# A nanobody against the UPF0102 protein HMPREF9241_00971

The surface this nanobody covers on HMPREF9241_00971, a UPF0102 protein from Actinomycetaceae, consists of an arginine-rich helix, a neighbouring strand and nearby loops. Valine, alanine and leucine side chains lie among its charged groups.

Target sequence: MGNDFRRRLGMLGEVTATRFISEGGLQVVDRNWRNGRAGELDIIATDGSNTIVIEVRTRFGNAKGSALESVDDRKVRQLRSLSVAWVRSHECRGHLRVDIVAITVDPAMRVVVEESGPDADLRDYGARIEWIRGIA

Starting binder sequence: QLQLVETGGGLVKPGGSLRLSCVVSGFPVPKAITAWVRQAPGKELEWVSDIDTSSGSIYYADSVKGRFTISTDNAKNTLYLQMSSLKPEDTAVYYCARLDHVGEFYKFYWGQGTQVTVSS

Computed backbone of the complex, before any changes:
Amino acid sequence: MGNDFRRRLGMLGEVTATRFISEGGLQVVDRNWRNGRAGELDIIATDGSNTIVIEVRTRFGNAKGSALESVDDRKVRQLRSLSVAWVRSHECRGHLRVDIVAITVDPAMRVVVEESGPDADLRDYGARIEWIRGIA
Amino acid sequence: QLQLVETGGGLVKPGGSLRLSCVVSGFPVPKAITAWVRQAPGKELEWVSDIDTSSGSIYYADSVKGRFTISTDNAKNTLYLQMSSLKPEDTAVYYCARLDHVGEFYKFYWGQGTQVTVSS
């Protein structure tokens, strides 16, 4: 098991995001789905009719600028191609949407995060969450 | 509703060339991503190349850059993939795919696929 703080932060970000979108009415149907060497999808969810793929981005920062990086065409294309691969292999019939859930954690909380258990919710540490729907 | 029909697959020797065509029928929307996707036997789907129909922006997977060229003929509602310097690793079923923008969502369409076999 790696002790990399960045890996722990990412893992807790995904746990937090999973809870957040479930509270928002989506049903999580898959997580950390890999398509060989092409990449990985963080969360795949449904609203009952459609597939919503969610990219989770977790960072340390207290800057008031976007918690999201600028829309990166290369990343959007990767997410789109992976999402289509998932939908085809699972024979889903509805429409597809790709979203970002961005989680920003105050650097003052580093020690608290380092000492957190695997199921900790970053919102309990005051993390800010943005849910950007339909990133194209 | 759209129908996508691929043609142009076949058996070719390494180093050879093929041109795949995908004819789109129905009522295509102006904002779409149109793509070639392939699946080799026992492997995951691989996104080969795409065109954004609104911007003209083009993408190629690293595995095919410099060897494959995607293009469209809008008058004929046809997407092409010109494949050159073919390798045995390019053996796959090639699908035409189309993602139409519908609000915050994509509606996706697939063709039936066309087999490309690269063999000595």

Residues are numbered sequentially along each chain, not by an antibody scheme. The binder's framework meets the helix through Leu45, Trp47, Tyr95 and Trp110. Its CDR2 loop faces target Arg77, while CDR3 spans the helix and the target stretch from His95 to Arg97.

All structures and effects on binding described here are computed, not measured. Each variant is made from, and compared with, the best binder so far, called the template.

## Glutamine in place of Lys107

Binder Lys107, in CDR3, rests against target His95. In the prediction, the change to glutamine seems to do nothing for binding, and the template stays. Gln107 keeps the contact and adds a hydrogen bond to the histidine, which may gain little over bonding to water.

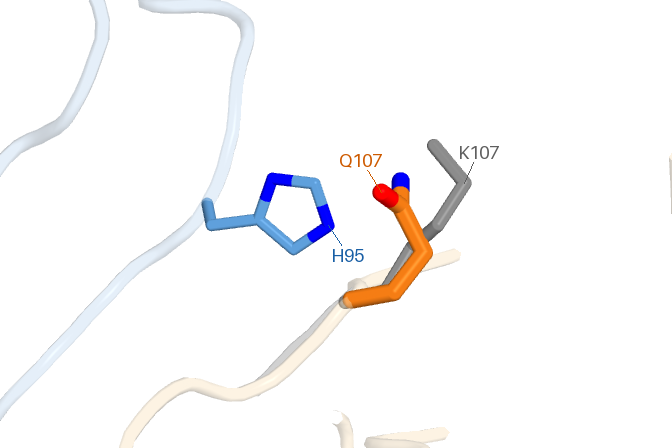
Glutamine in place of Lys107 beside target His95, with the old side chain gray, the new one orange and target residues blue. Throughout, dashed lines are the polar contacts of just the one model drawn; only those that persist from model to model count as bonds in the text.

## Arginine in place of Asp50, tryptophan in place of Tyr106

Binder Asp50 forms a salt bridge with target Arg77. Binder Tyr106 lies against target Arg80 and Ala136, hydrogen-bonds to the latter's backbone, and pairs its own backbone with that of target Leu96.

This variant is predicted to bind the target far worse and is dropped. It has no reliable pose. Arginine facing arginine could repel, and tryptophan could be too bulky, but the effects cannot be separated.

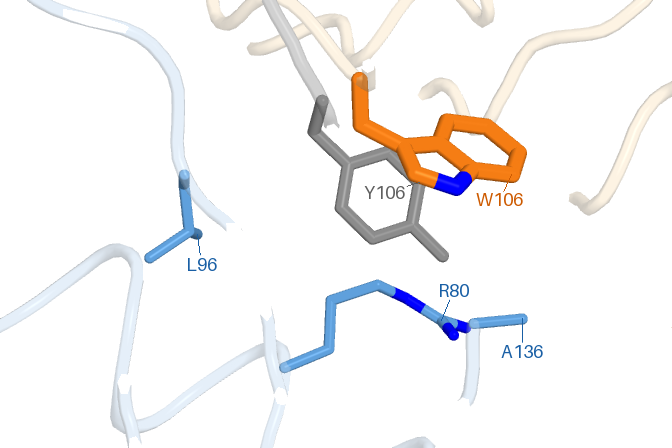
Tryptophan in place of Tyr106, laid onto the template's pose, with target Arg80, Leu96 and Ala136.

## Arginine in place of Ser57, valine in place of Leu99

Binder Ser57 only grazes target Arg77, whereas binder Leu99 sits against target Arg80 and Val84. When introduced together, the replacements impair predicted binding, so neither is kept.

Arg57 forms a salt bridge with target Asp73 but comes near the like charge of target Arg77. Val99 hardly reaches target Val84, although binder Phe108 gains contact with target Leu96. Repulsion and lost helix packing may outweigh the gains.

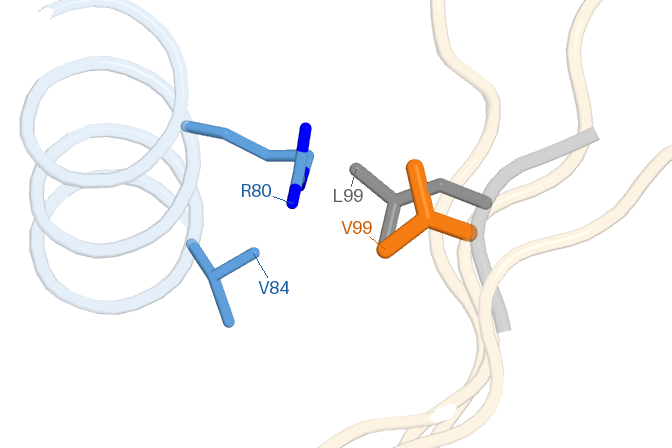
Valine in place of Leu99, with target Arg80 and Val84.

## Glutamate in place of Tyr59, glutamine in place of Phe105

Binder Tyr59 leans on target Arg77, and binder Phe105 nestles among target Asn50, His95, Leu96 and Arg97. Owing to these replacements, the modelled complex weakens greatly, and the template stands. No dependable pose emerges. Exchanging both rings for flexible polar chains plausibly removes too much packing surface.

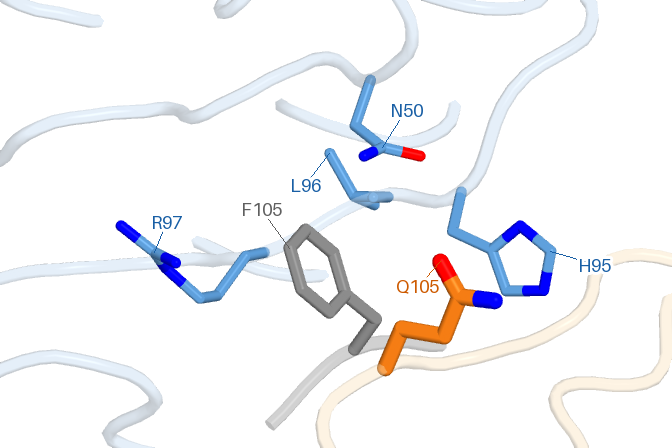
Glutamine in place of Phe105, laid onto the template's pose, with target Asn50, His95, Leu96 and Arg97.

## Arginine in place of Ser57, glycine in place of Phe108

Binder Ser57 is barely within reach of target Arg77, and binder Phe108 touches target Val87. The short version for this pair: worse predicted binding, and no change of template.

The binder adopts a different pose, in which Arg57 has no steady partner and Gly108 just brushes target Ser81. Glycine removes a hydrophobic side chain and frees the backbone, which may explain the shift, though the arginine could contribute.

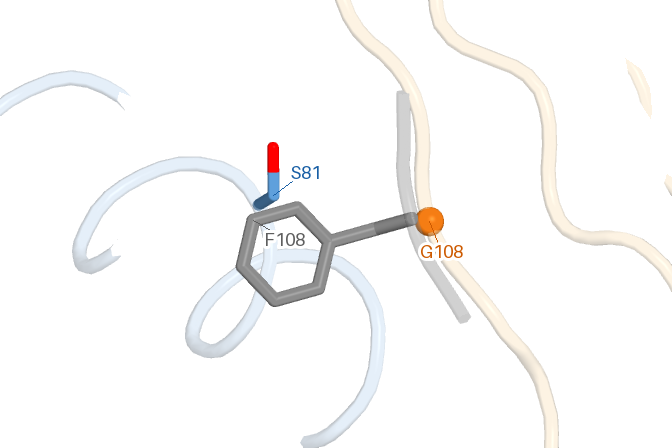
Glycine in place of Phe108 near target Ser81, with the old binder laid onto the new pose.

## Glutamine in place of Leu99

Binder Leu99 covers target Arg80 and Val84, a helical turn apart. The change is to glutamine alone, and the predicted hold on the target is far looser. The variant cannot be placed with confidence and is set aside. Glutamine is close to leucine in size, so the likely difficulty is a polar amide where the helix offers nonpolar contact.

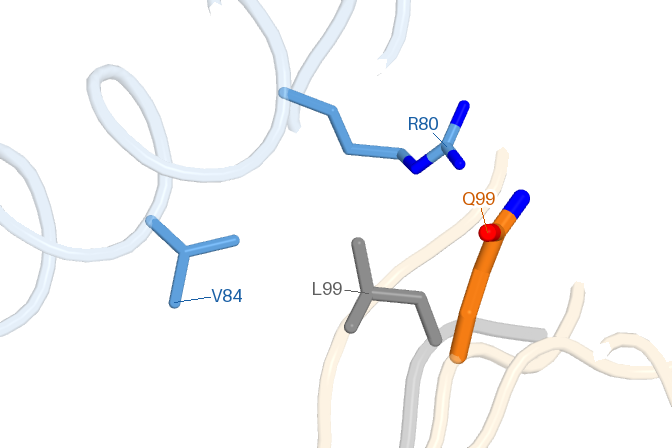
Glutamine in place of Leu99, laid onto the template's pose, with target Arg80 and Val84.

## Tryptophan in place of Glu104, glutamate in place of Phe105

Binder Glu104 lies along target Arg97 and forms a salt bridge with it, while binder Phe105 contacts target Asn50 and His95 through Arg97. The double change seems to hurt predicted binding severely and is not retained.

There is no trustworthy pose to inspect. The pair still offers an acid and a ring, but in reverse order, which suggests that their placement matters.

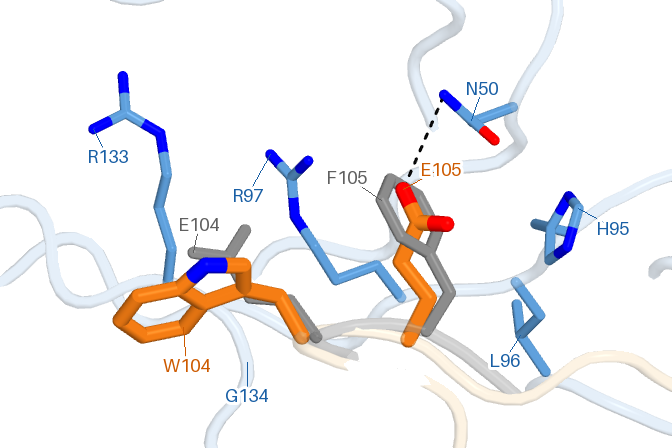
Tryptophan in place of Glu104 and glutamate in place of Phe105, with target Asn50, His95, Leu96, Arg97, Arg133 and Gly134.

## Glutamate in place of Tyr59, asparagine in place of Lys107

Binder Tyr59 and Lys107 touch target Arg77 and His95, respectively. This variant is expected to bind the target far worse, and the template remains.

Glu59 keeps contact with target Arg77 and adds a salt bridge, while Asn107 hydrogen-bonds to target His95. Elsewhere the binder gains hydrogen bonds to target Ser81 and contact with target Ser89. However, binder Glu44, Trp47 and Leu99 lose their packing against target Asn35, Val84 and Arg80, respectively. The new polar bonds apparently fail to repay that loss.

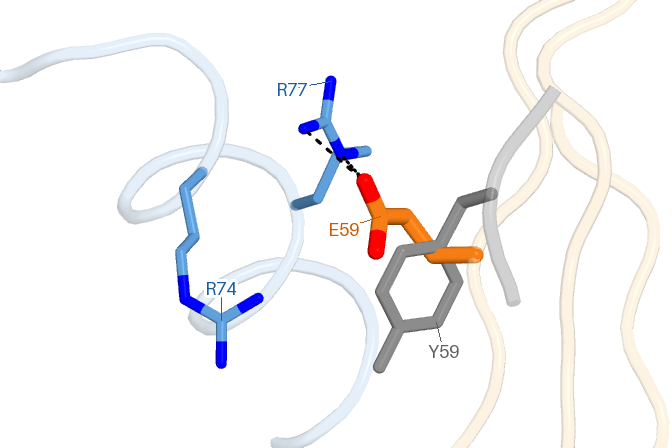
Glutamate in place of Tyr59, with target Arg74 and Arg77.

## Glutamine in place of Tyr59, valine in place of Tyr106

Binder Tyr59 meets target Arg77, and binder Tyr106 meets target Arg80, Ala136 and the backbone of Leu96. When introduced into this binder, the replacements sharply impair computed binding and are discarded. The pose is uncertain. Every variant lacking Tyr59 fares poorly, hinting that its ring matters, but each carries a second replacement.

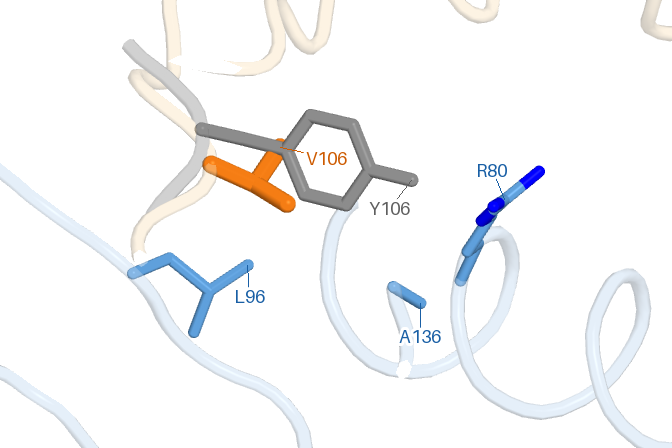
Valine in place of Tyr106, with target Arg80, Leu96 and Ala136.

## Leucine in place of Tyr106

The ring of binder Tyr106 contacts target Arg80 and Ala136, and its backbone bonds to target Leu96. Owing to the leucine, the modelled complex strengthens, and this variant becomes the template.

Leu106 preserves the backbone hydrogen bond and trades the tyrosine's other contacts for packing against target Leu96. Binder Glu104 also reaches target Arg133. A compact aliphatic side chain may fit beside the strand more easily than a long ring.

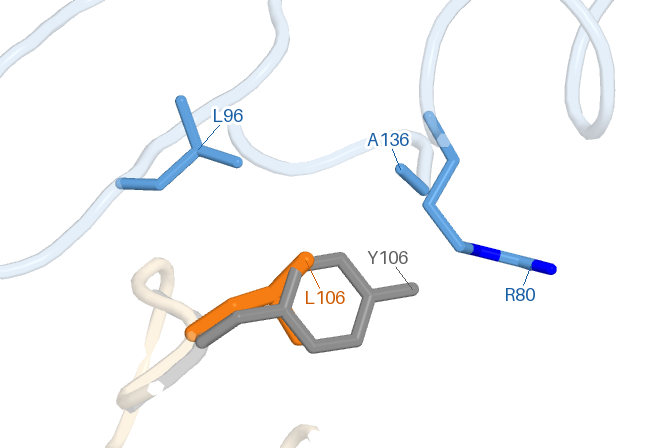
Leucine in place of Tyr106, with target Arg80, Leu96 and Ala136.

## Glutamine in place of Ser57, tyrosine in place of Phe105

Binder Ser57 skims target Arg77, and binder Phe105 sits among target Asn50, His95, Leu96 and Arg97. In short, the prediction is likely no change, and neither replacement is adopted here.

Gln57 finds no lasting contact. Tyr105 retains the ring's partners and adds a hydrogen bond to target Arg97, so the site appears to have room for a hydroxyl.

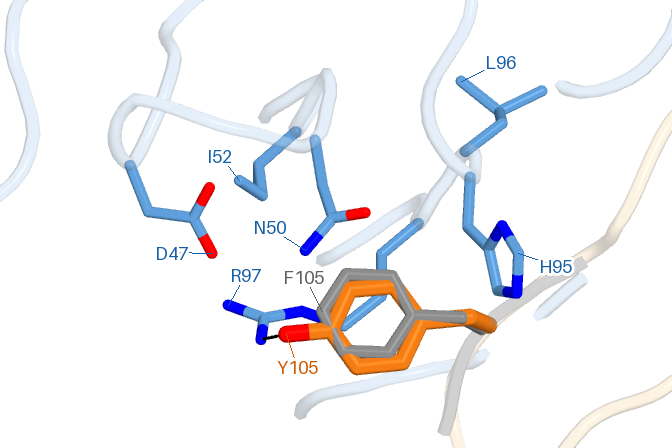
Tyrosine in place of Phe105, with target Asp47, Asn50, Ile52, His95, Leu96 and Arg97.

## Leucine in place of Val102

Binder Val102 touches target His95. With the change to leucine, the computed hold is neither tighter nor looser, so valine stays. Leu102 meets the same histidine, and its extra carbon seems to find nothing more to cover.

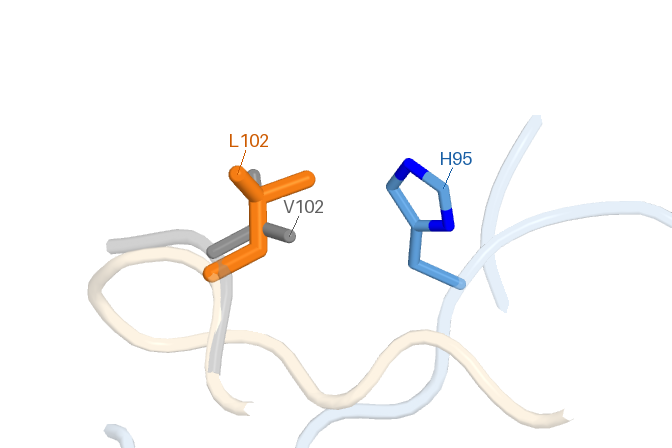
Leucine in place of Val102, with target His95.

## Threonine in place of Ser57, tyrosine in place of Leu106

Binder Ser57 has only marginal contact with target Arg77, while binder Leu106 engages target Leu96 through both packing and a backbone bond. The change seems to hurt predicted binding, and the template is unaltered.

Thr57 has no stable partner. Tyr106 keeps the backbone bond and returns to target Arg80 and Ala136, and binder Glu104 loses target Arg133. This largely reverses the earlier leucine replacement, making tyrosine the probable cause.

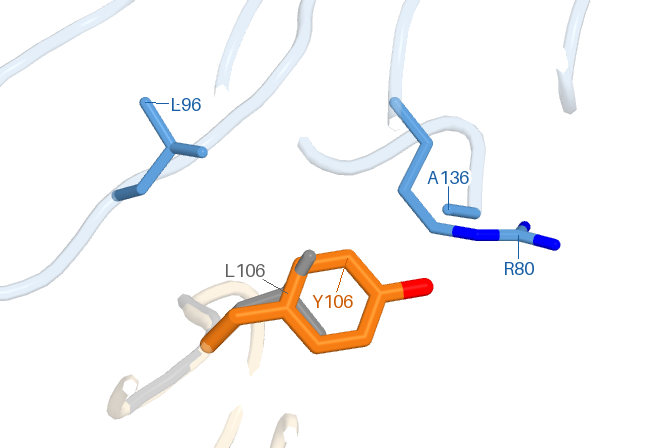
Tyrosine in place of Leu106, with target Arg80, Leu96 and Ala136.

## Leucine in place of Val102, isoleucine in place of Leu106

Binder Val102 and Leu106 adjoin target His95 and Leu96, respectively. The variant is predicted to bind about equally and is not carried forward.

Leu102 scarcely meets the histidine. Ile106 maintains the backbone bond but leans on target Ala136. Binder Trp47 gains contact with target Arg80, and binder Tyr95 gains packing and a hydrogen bond with target Arg88. Position 106 appears to accept either aliphatic isomer.

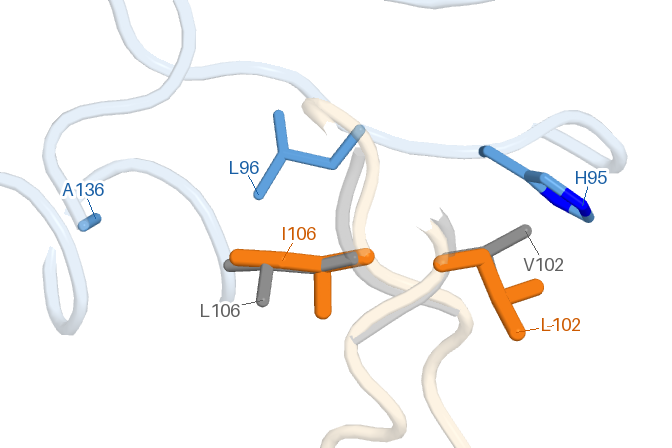
Isoleucine in place of Leu106 and leucine in place of Val102, with target His95, Leu96 and Ala136.

## Tyrosine in place of Phe105, isoleucine in place of Phe108

Binder Phe105 lies against target Asn50 and His95 through Arg97, and binder Phe108 against target Val87. When introduced together, the replacements greatly improve predicted binding, and both enter the template.

Tyr105 again keeps the ring's contacts and hydrogen-bonds to target Arg97. Ile108 touches target Val84 and Leu96, bridging helix and strand, while binder Asp50 loses its salt bridge to target Arg77. Since Tyr105 makes little difference when paired with Gln57, the isoleucine's hydrophobic fit may matter more, but no variant isolates it and the two may cooperate.

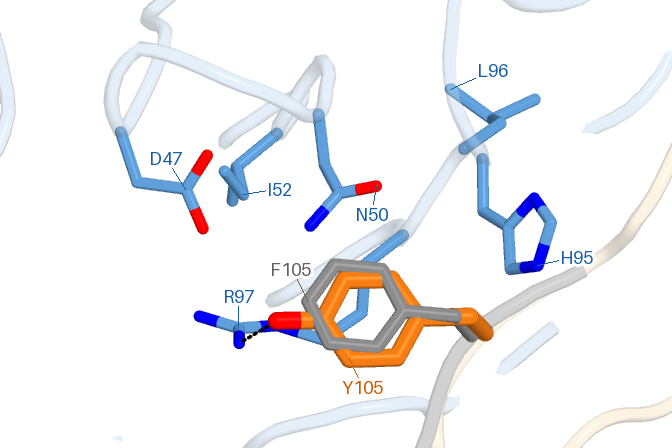
Tyrosine in place of Phe105, shown among target Asp47, Asn50, Ile52, His95, Leu96 and Arg97.

## What the target wants from a binder

The best design carries Tyr105, Leu106 and Ile108. It has a confidently modelled interface and is predicted to bind far better than the starting binder.

Final binder sequence: QLQLVETGGGLVKPGGSLRLSCVVSGFPVPKAITAWVRQAPGKELEWVSDIDTSSGSIYYADSVKGRFTISTDNAKNTLYLQMSSLKPEDTAVYYCARLDHVGEYLKIYWGQGTQVTVSS

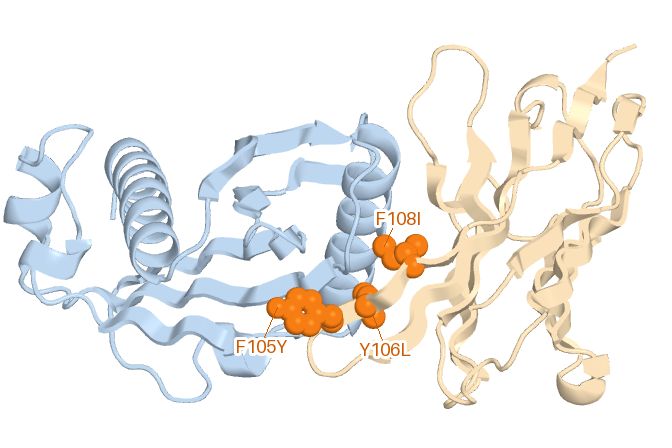
The whole final complex, with the target pale blue, the binder pale orange and the side chains that differ from the start as orange spheres.

The predictions favor a binder that covers target Val84 and Leu96 with aliphatic side chains: leucine at binder position 99, leucine or isoleucine at 106 with its backbone bond to the strand, and isoleucine at 108 alongside Tyr105. They favor an aromatic ring at 105 and, less certainly, at 59. Binder Leu45, Trp47, Tyr95 and Trp110 support the interface along the helix, though none is varied.

Conservative replacements at binder positions 102 and 107 appear neutral. The predictions disfavor a polar side chain at 99, tyrosine at 106, and combinations that remove the ring at 59 or 105, shorten 99, or strip 108 to glycine. Despite the target's many arginines, they give no sign that added salt bridges can make up for lost nonpolar packing.